# Fitting an antibody to a Pandoraea bacteriophage protein

The surface we're looking at belongs to a bacteriophage protein from Pandoraea. It takes in a loop near the start of the chain, a hydrophobic patch where helices meet, and a rim bearing an aspartate and a tyrosine. An antibody Fv covered it, and in each round a script mutated the best design so far. Every structure and outcome you'll see was computed, with no binding measurement behind it.

The target: MQQQNDQQAQASKGIARLNLDFSTPVKVFIPQSVINACSTYREAVRLAWEKRAHKGMTQSLLASLCDLYAPHVSDYLAKDGDDSKGNRRRELPAEKIDDFERVVGNRAVSQYLMRKAELTIMEEVIAARAA

The starting antibody: VH: EVQLQQSGPELVQPGASVKISCKTSGYSFIFGRMHWVKQSHGKSLEWIGGIRTSDGKPSYKQSFKDKATLTVDKSSSTAYMELNSLTSEDSAVYYCATLMFAYWGQGTLVTVSA VL: DILLTQSPAILSVSPGERVSFSCRASQSVEEGIHWFQQRINGSPRLLIEYASNRLSGIPSRFSGSGSGTDFTLTINSVESEDIADYYCQQVYDEPYTFGSGTKLEIK

I'll mark heavy-chain residues H: and light-chain residues L:, numbered sequentially along each chain. Residues without a prefix belong to the target.

## The hydrophobic patch and its rim

Round 1 made H:F31->R, H:R33->K and H:A102->D. The phenylalanine had rested against L65 and R102, the arginine had formed a salt bridge with D67, and the alanine had touched K13. The bottom line was far poorer predicted binding. The antibody could not be placed reliably, so I can only suggest that a positive charge beside L65 and R102 was part of the trouble.

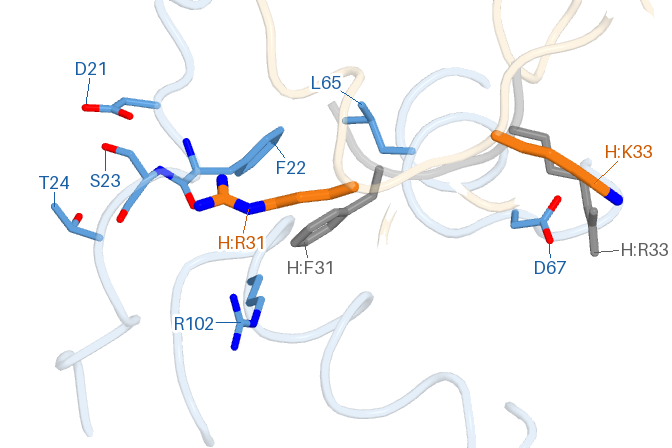
H:F31->R and H:R33->K are laid onto the earlier pose near L65, D67 and R102, with old side chains gray, new ones orange and target residues blue. Here and below, any dashes link polar atoms that lie close in one sampled model; the text goes by what most predictions agree on, which may be fewer bonds.

Round 2 paired H:S28->A with L:Y50->E. The serine had grazed L20, D21 and F22, while the tyrosine had lain against Y69, A70 and P71. With these mutations, binding was predicted to be severely compromised. No dependable pose emerged, but a carboxylate would plausibly be a poor substitute for a ring on that largely nonpolar surface.

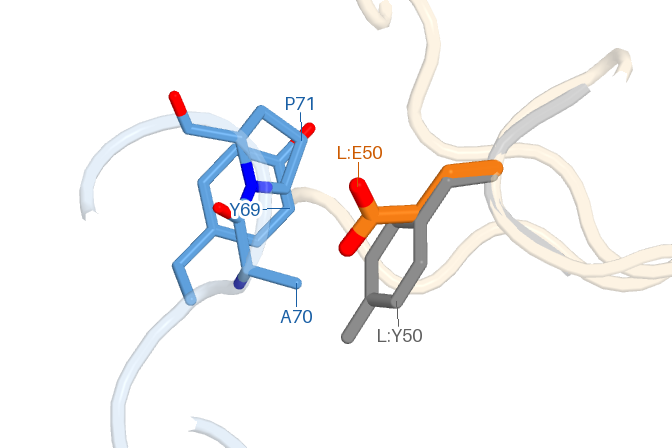
L:Y50->E is laid onto the earlier pose beside Y69, A70 and P71.

Round 3 combined H:F31->E, H:M100->L and L:V91->I. The phenylalanine had met L65 and R102, and the other two had brushed S64 and Y69, respectively. Modelled binding was greatly impaired. There was no trustworthy structure to inspect. I suspect the cost of burying a charge against L65, though three changes shared this result.

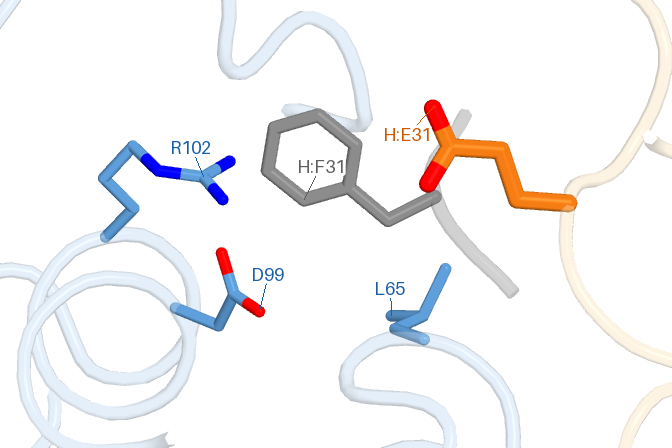
H:F31->E is shown with L65, D99 and R102.

Round 4 tried H:S28->N, on the fringe of L20 through F22, and L:Y50->W, where tyrosine had covered Y69 through P71. Swapping these in left a much weaker predicted binder. Its placement was again uncertain. Tryptophan is aromatic but larger, so perhaps this site cared about shape as well as chemistry.

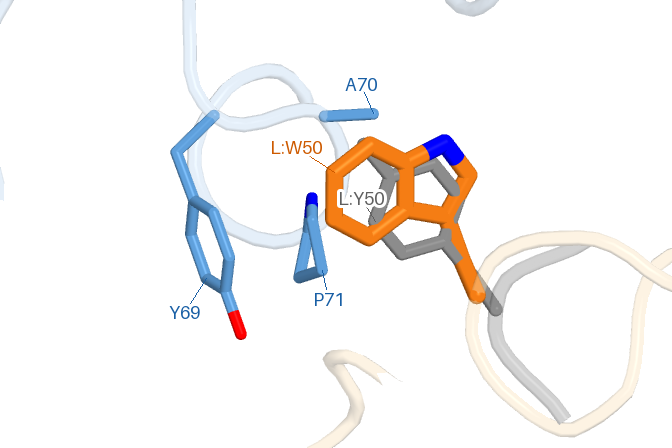
L:Y50->W is shown against Y69, A70 and P71.

Round 5 brought H:F31->V, H:M100->G and L:V91->A, changing the ring against L65 and R102 and the glancing contacts with S64 and Y69. This antibody was predicted to stick worse than the best design so far, still the starting one. Valine reached F22, L65, R102 and V103, and H:I30 gained contacts, but H:Y103 left I15. Since valine still covered the patch, the cost may have come from glycine loosening CDR-H3.

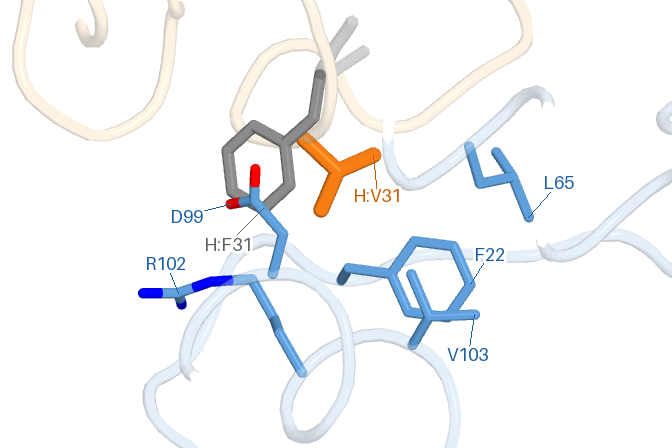
H:F31->V is shown among F22, L65, R102 and V103.

## Around Y69, I15 and D67

Round 6 made L:G32->A and L:Y92->F. Both had met Y69, the glycine through a backbone hydrogen bond and the tyrosine through packing. The bottom line was essentially unchanged predicted binding, and neither was kept. Alanine now leaned on Y69, which phenylalanine hardly reached. The pose shifted, gaining a backbone hydrogen bond from H:S28 to L20 and losing one from L:S56 to S12, so gains and losses may have cancelled.

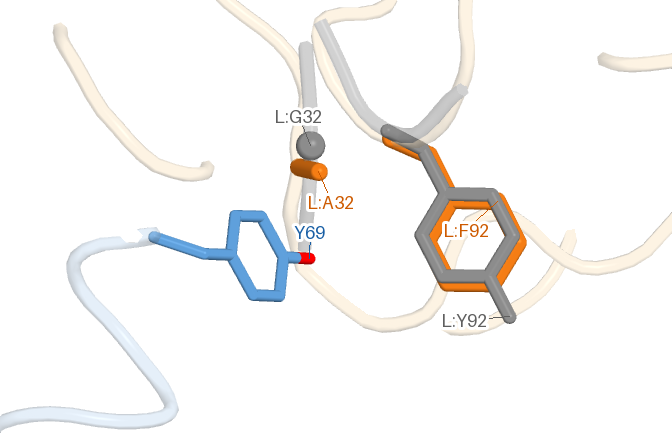
L:G32->A and L:Y92->F are shown beside Y69.

Round 7 introduced H:Y27->L and L:Y92->K, replacing tyrosines that had touched I15 and Y69, respectively. With this pair, binding was expected to improve, and both were carried forward. Each new side chain kept its partner, and H:Y103 added packing against K13. Leucine may have fitted aliphatic I15 more neatly, and lysine can lay its carbon chain along a ring, but neither was tested alone.

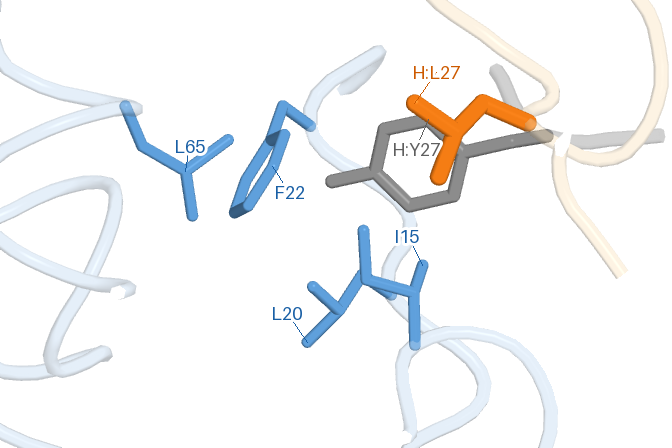
H:Y27->L is shown with I15, L20, F22 and L65.

Round 8 applied H:R52->N and L:K92->L to that new design. There, the arginine had bridged to D67 while sitting near the like-charged K96, and the lysine had rested on Y69. Computed binding was badly impaired. Asparagine only skimmed D99, leucine stayed on Y69, and H:Y103 lost I15. Removing two long, positive side chains may have cost more than any relief near K96 repaid.

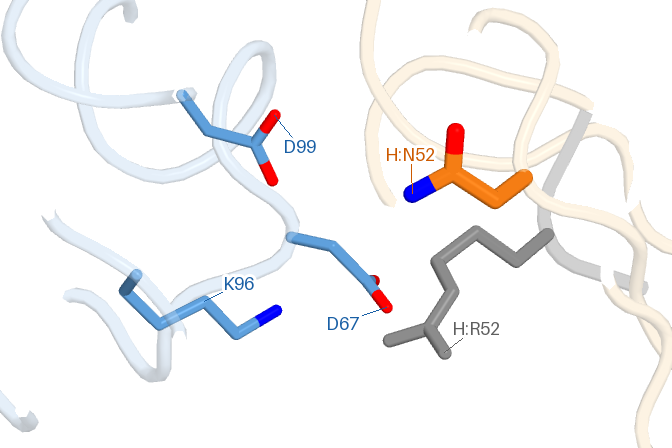
H:R52->N is shown near D67, K96 and D99.

## The heavy-chain loops and the light-chain edges

Round 9 tested H:S28->R and H:M100->K. The serine had lacked a stable partner, and the methionine had just reached S64. The swaps left an about equally good predicted binder and were set aside. Arginine touched F22 and S23 and hydrogen-bonded to the F22 backbone. Lysine formed a salt bridge with D67 while H:R52 lost its own, which looked more like an exchange than a gain.

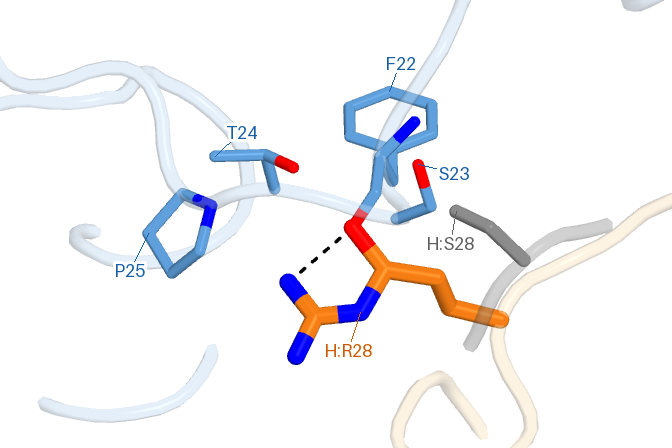
H:S28->R is shown near F22 and S23, with the earlier antibody laid onto the new pose.

Round 10 combined H:S28->R, H:F31->V and H:L99->I. The serine had been free, the phenylalanine had touched F22, L65 and V103, and the leucine had touched I15, S64 and L65. This antibody was modelled to stick about as well as the best design so far, which stayed in place. Arginine met D21, valine met F22, L65 and R102, and isoleucine held I15 and S64. Apparently a smaller hydrophobic residue could serve at H:31, at least in this company.

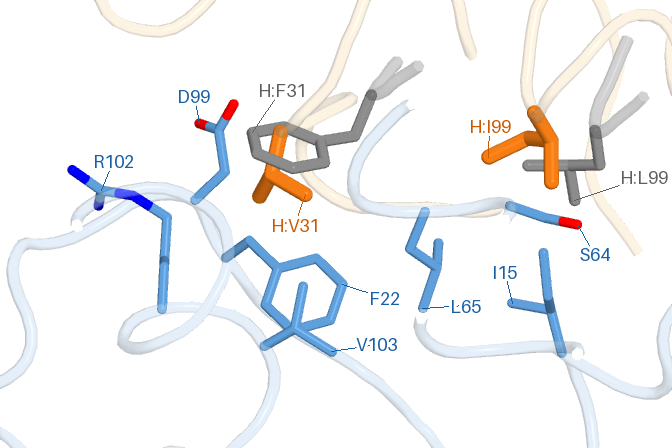
H:F31->V and H:L99->I are shown with I15, F22, S64, L65 and R102.

Round 11 made L:V29->M and L:K92->W. The valine's backbone had hydrogen-bonded to Y69, and the lysine had lain against that ring. The bottom line was poorer predicted binding. Both contacts survived, although H:Y103 lost its packing on K13. Extra bulk may have nudged the antibody, but the local contacts did not explain the drop.

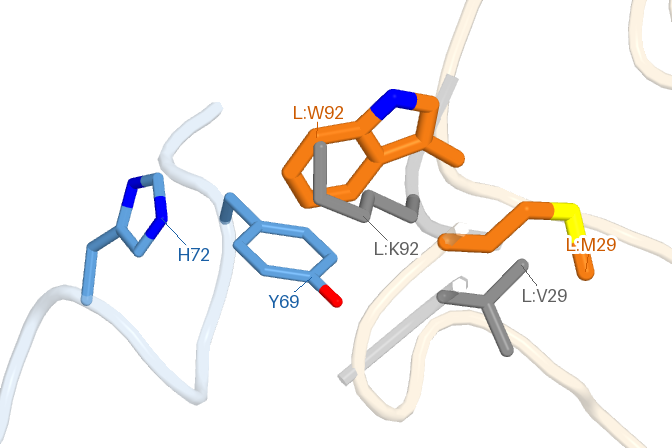
L:K92->W and L:V29->M are shown near Y69 and H72.

Round 12 paired H:S28->G, at a position with no lasting contact, with L:S56->D, where serine had shared a backbone hydrogen bond with S12. With these, binding was predicted to be more or less untouched, and neither was retained. Glycine found no partner. Aspartate traded the hydrogen bond for packing on S12 and a salt bridge with R17, while H:R52 lost its bridge to D67. Again, a new charge pair may simply have offset losses.

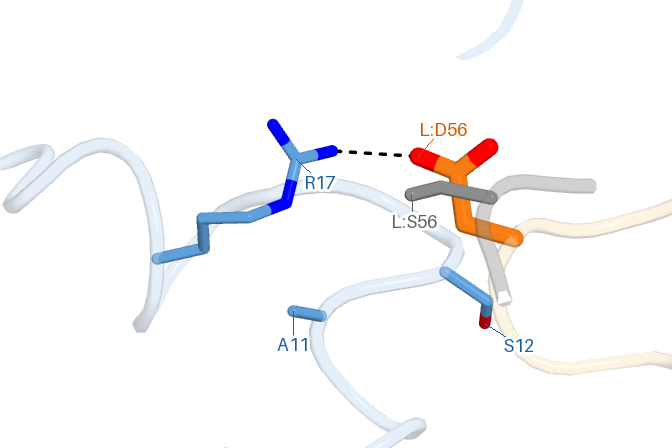
L:S56->D is shown with A11, S12 and R17.

## CDR-H3 and the stretch from S12 to I15

Round 13 introduced H:I30->T, H:T53->I and H:L99->I. The first two positions had made no consistent contact, while the leucine had met I15, S64 and L65. Predicted binding was improved, and all three were carried forward. H:T30 reached F22, H:I53 remained unengaged, and H:I99 settled against K13 and I15. Better packing is a reasonable guess, though isoleucine at H:99 had also been part of a neutral round. The bridge from H:R52 to D67 disappeared, so it seemed dispensable.

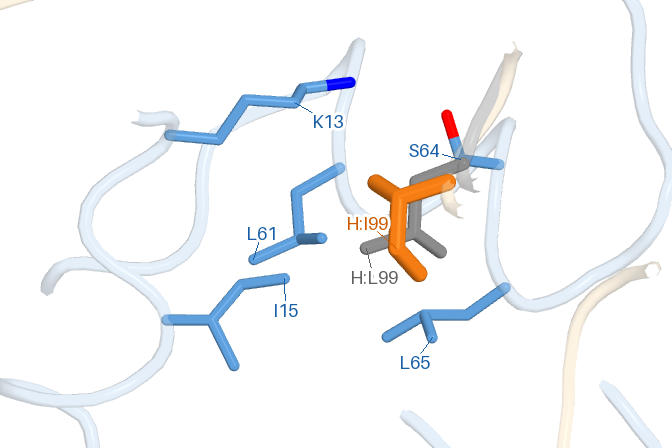
H:L99->I is shown among K13, I15, L61, S64 and L65.

Round 14 tried H:I99->W and H:M100->S. The isoleucine had sat against K13 and I15, and the methionine by now against S64. Swapping these in left a weaker predicted binder. Tryptophan reached I15, L61 and L65, but serine only grazed K13 and S64, H:V2 left I15, and H:Y103 left S12. The large ring may have displaced its neighbours, or the loop may have missed methionine's support.

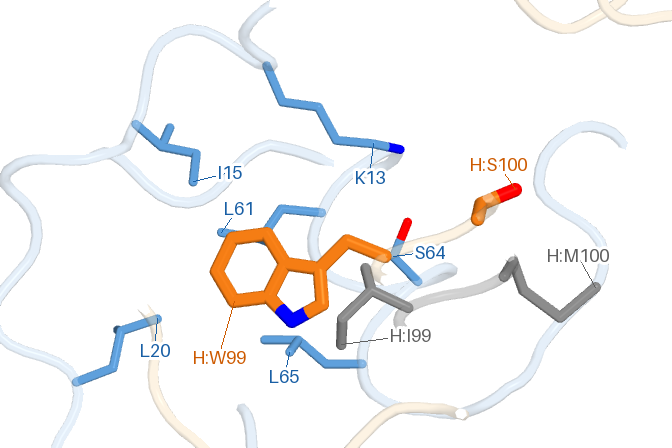
H:I99->W and H:M100->S are shown with K13, I15, L61, S64 and L65.

Round 15 made H:S28->R and H:Y103->H. The serine had brushed L20 through F22, while the tyrosine had touched S12 and I15 and hydrogen-bonded to the K13 backbone. This antibody was predicted to stick worse than the best design so far. In a shifted pose, arginine gained a salt bridge with D21 and a hydrogen bond to S23. Histidine held nothing steadily, however, and both H:V2 and H:L27 left I15. Since that arginine had been tolerated before, losing the tyrosine was the likelier cause.

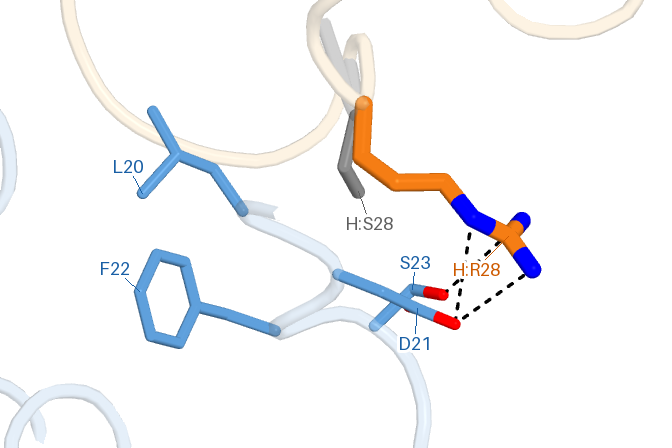
H:S28->R is shown beside L20, D21, F22 and S23.

## The whole interface

The overall best came from round 13, carrying H:Y27->L, H:I30->T, H:T53->I, H:L99->I and L:Y92->K. Its predicted binding was far better than the starting antibody's, with moderate confidence in the modelled interface.

Its sequence: VH: EVQLQQSGPELVQPGASVKISCKTSGLSFTFGRMHWVKQSHGKSLEWIGGIRISDGKPSYKQSFKDKATLTVDKSSSTAYMELNSLTSEDSAVYYCATIMFAYWGQGTLVTVSA VL: DILLTQSPAILSVSPGERVSFSCRASQSVEEGIHWFQQRINGSPRLLIEYASNRLSGIPSRFSGSGSGTDFTLTINSVESEDIADYYCQQVKDEPYTFGSGTKLEIK

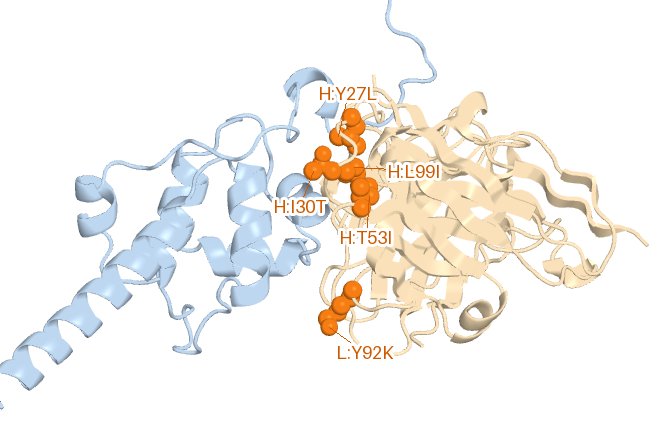
The final complex is shown with the target pale blue, the antibody pale orange and the side chains that differ from the start as orange spheres.

So what did this target want? Mutations always came in groups, so each preference is an inference. Around I15, the predictions favored medium-sized aliphatic residues at H:27 and H:99, with tyrosine at H:103 reaching the K13 backbone. On the patch around F22 and L65, they favored a hydrophobic H:31, with phenylalanine retained and valine tolerated in one combination. Beside Y69, they favored tyrosine at L:50 and lysine at L:92. The best design also kept salt bridges from H:R33 to D67 and from L:E49 to K13.

The predictions argued against charge at H:31, glutamate or tryptophan at L:50, leucine or tryptophan at L:92, tryptophan at H:99, and very small residues at H:100. New salt bridges at the edges brought no net predicted gain, so the models favored protecting the packing around I15, L65 and Y69 first.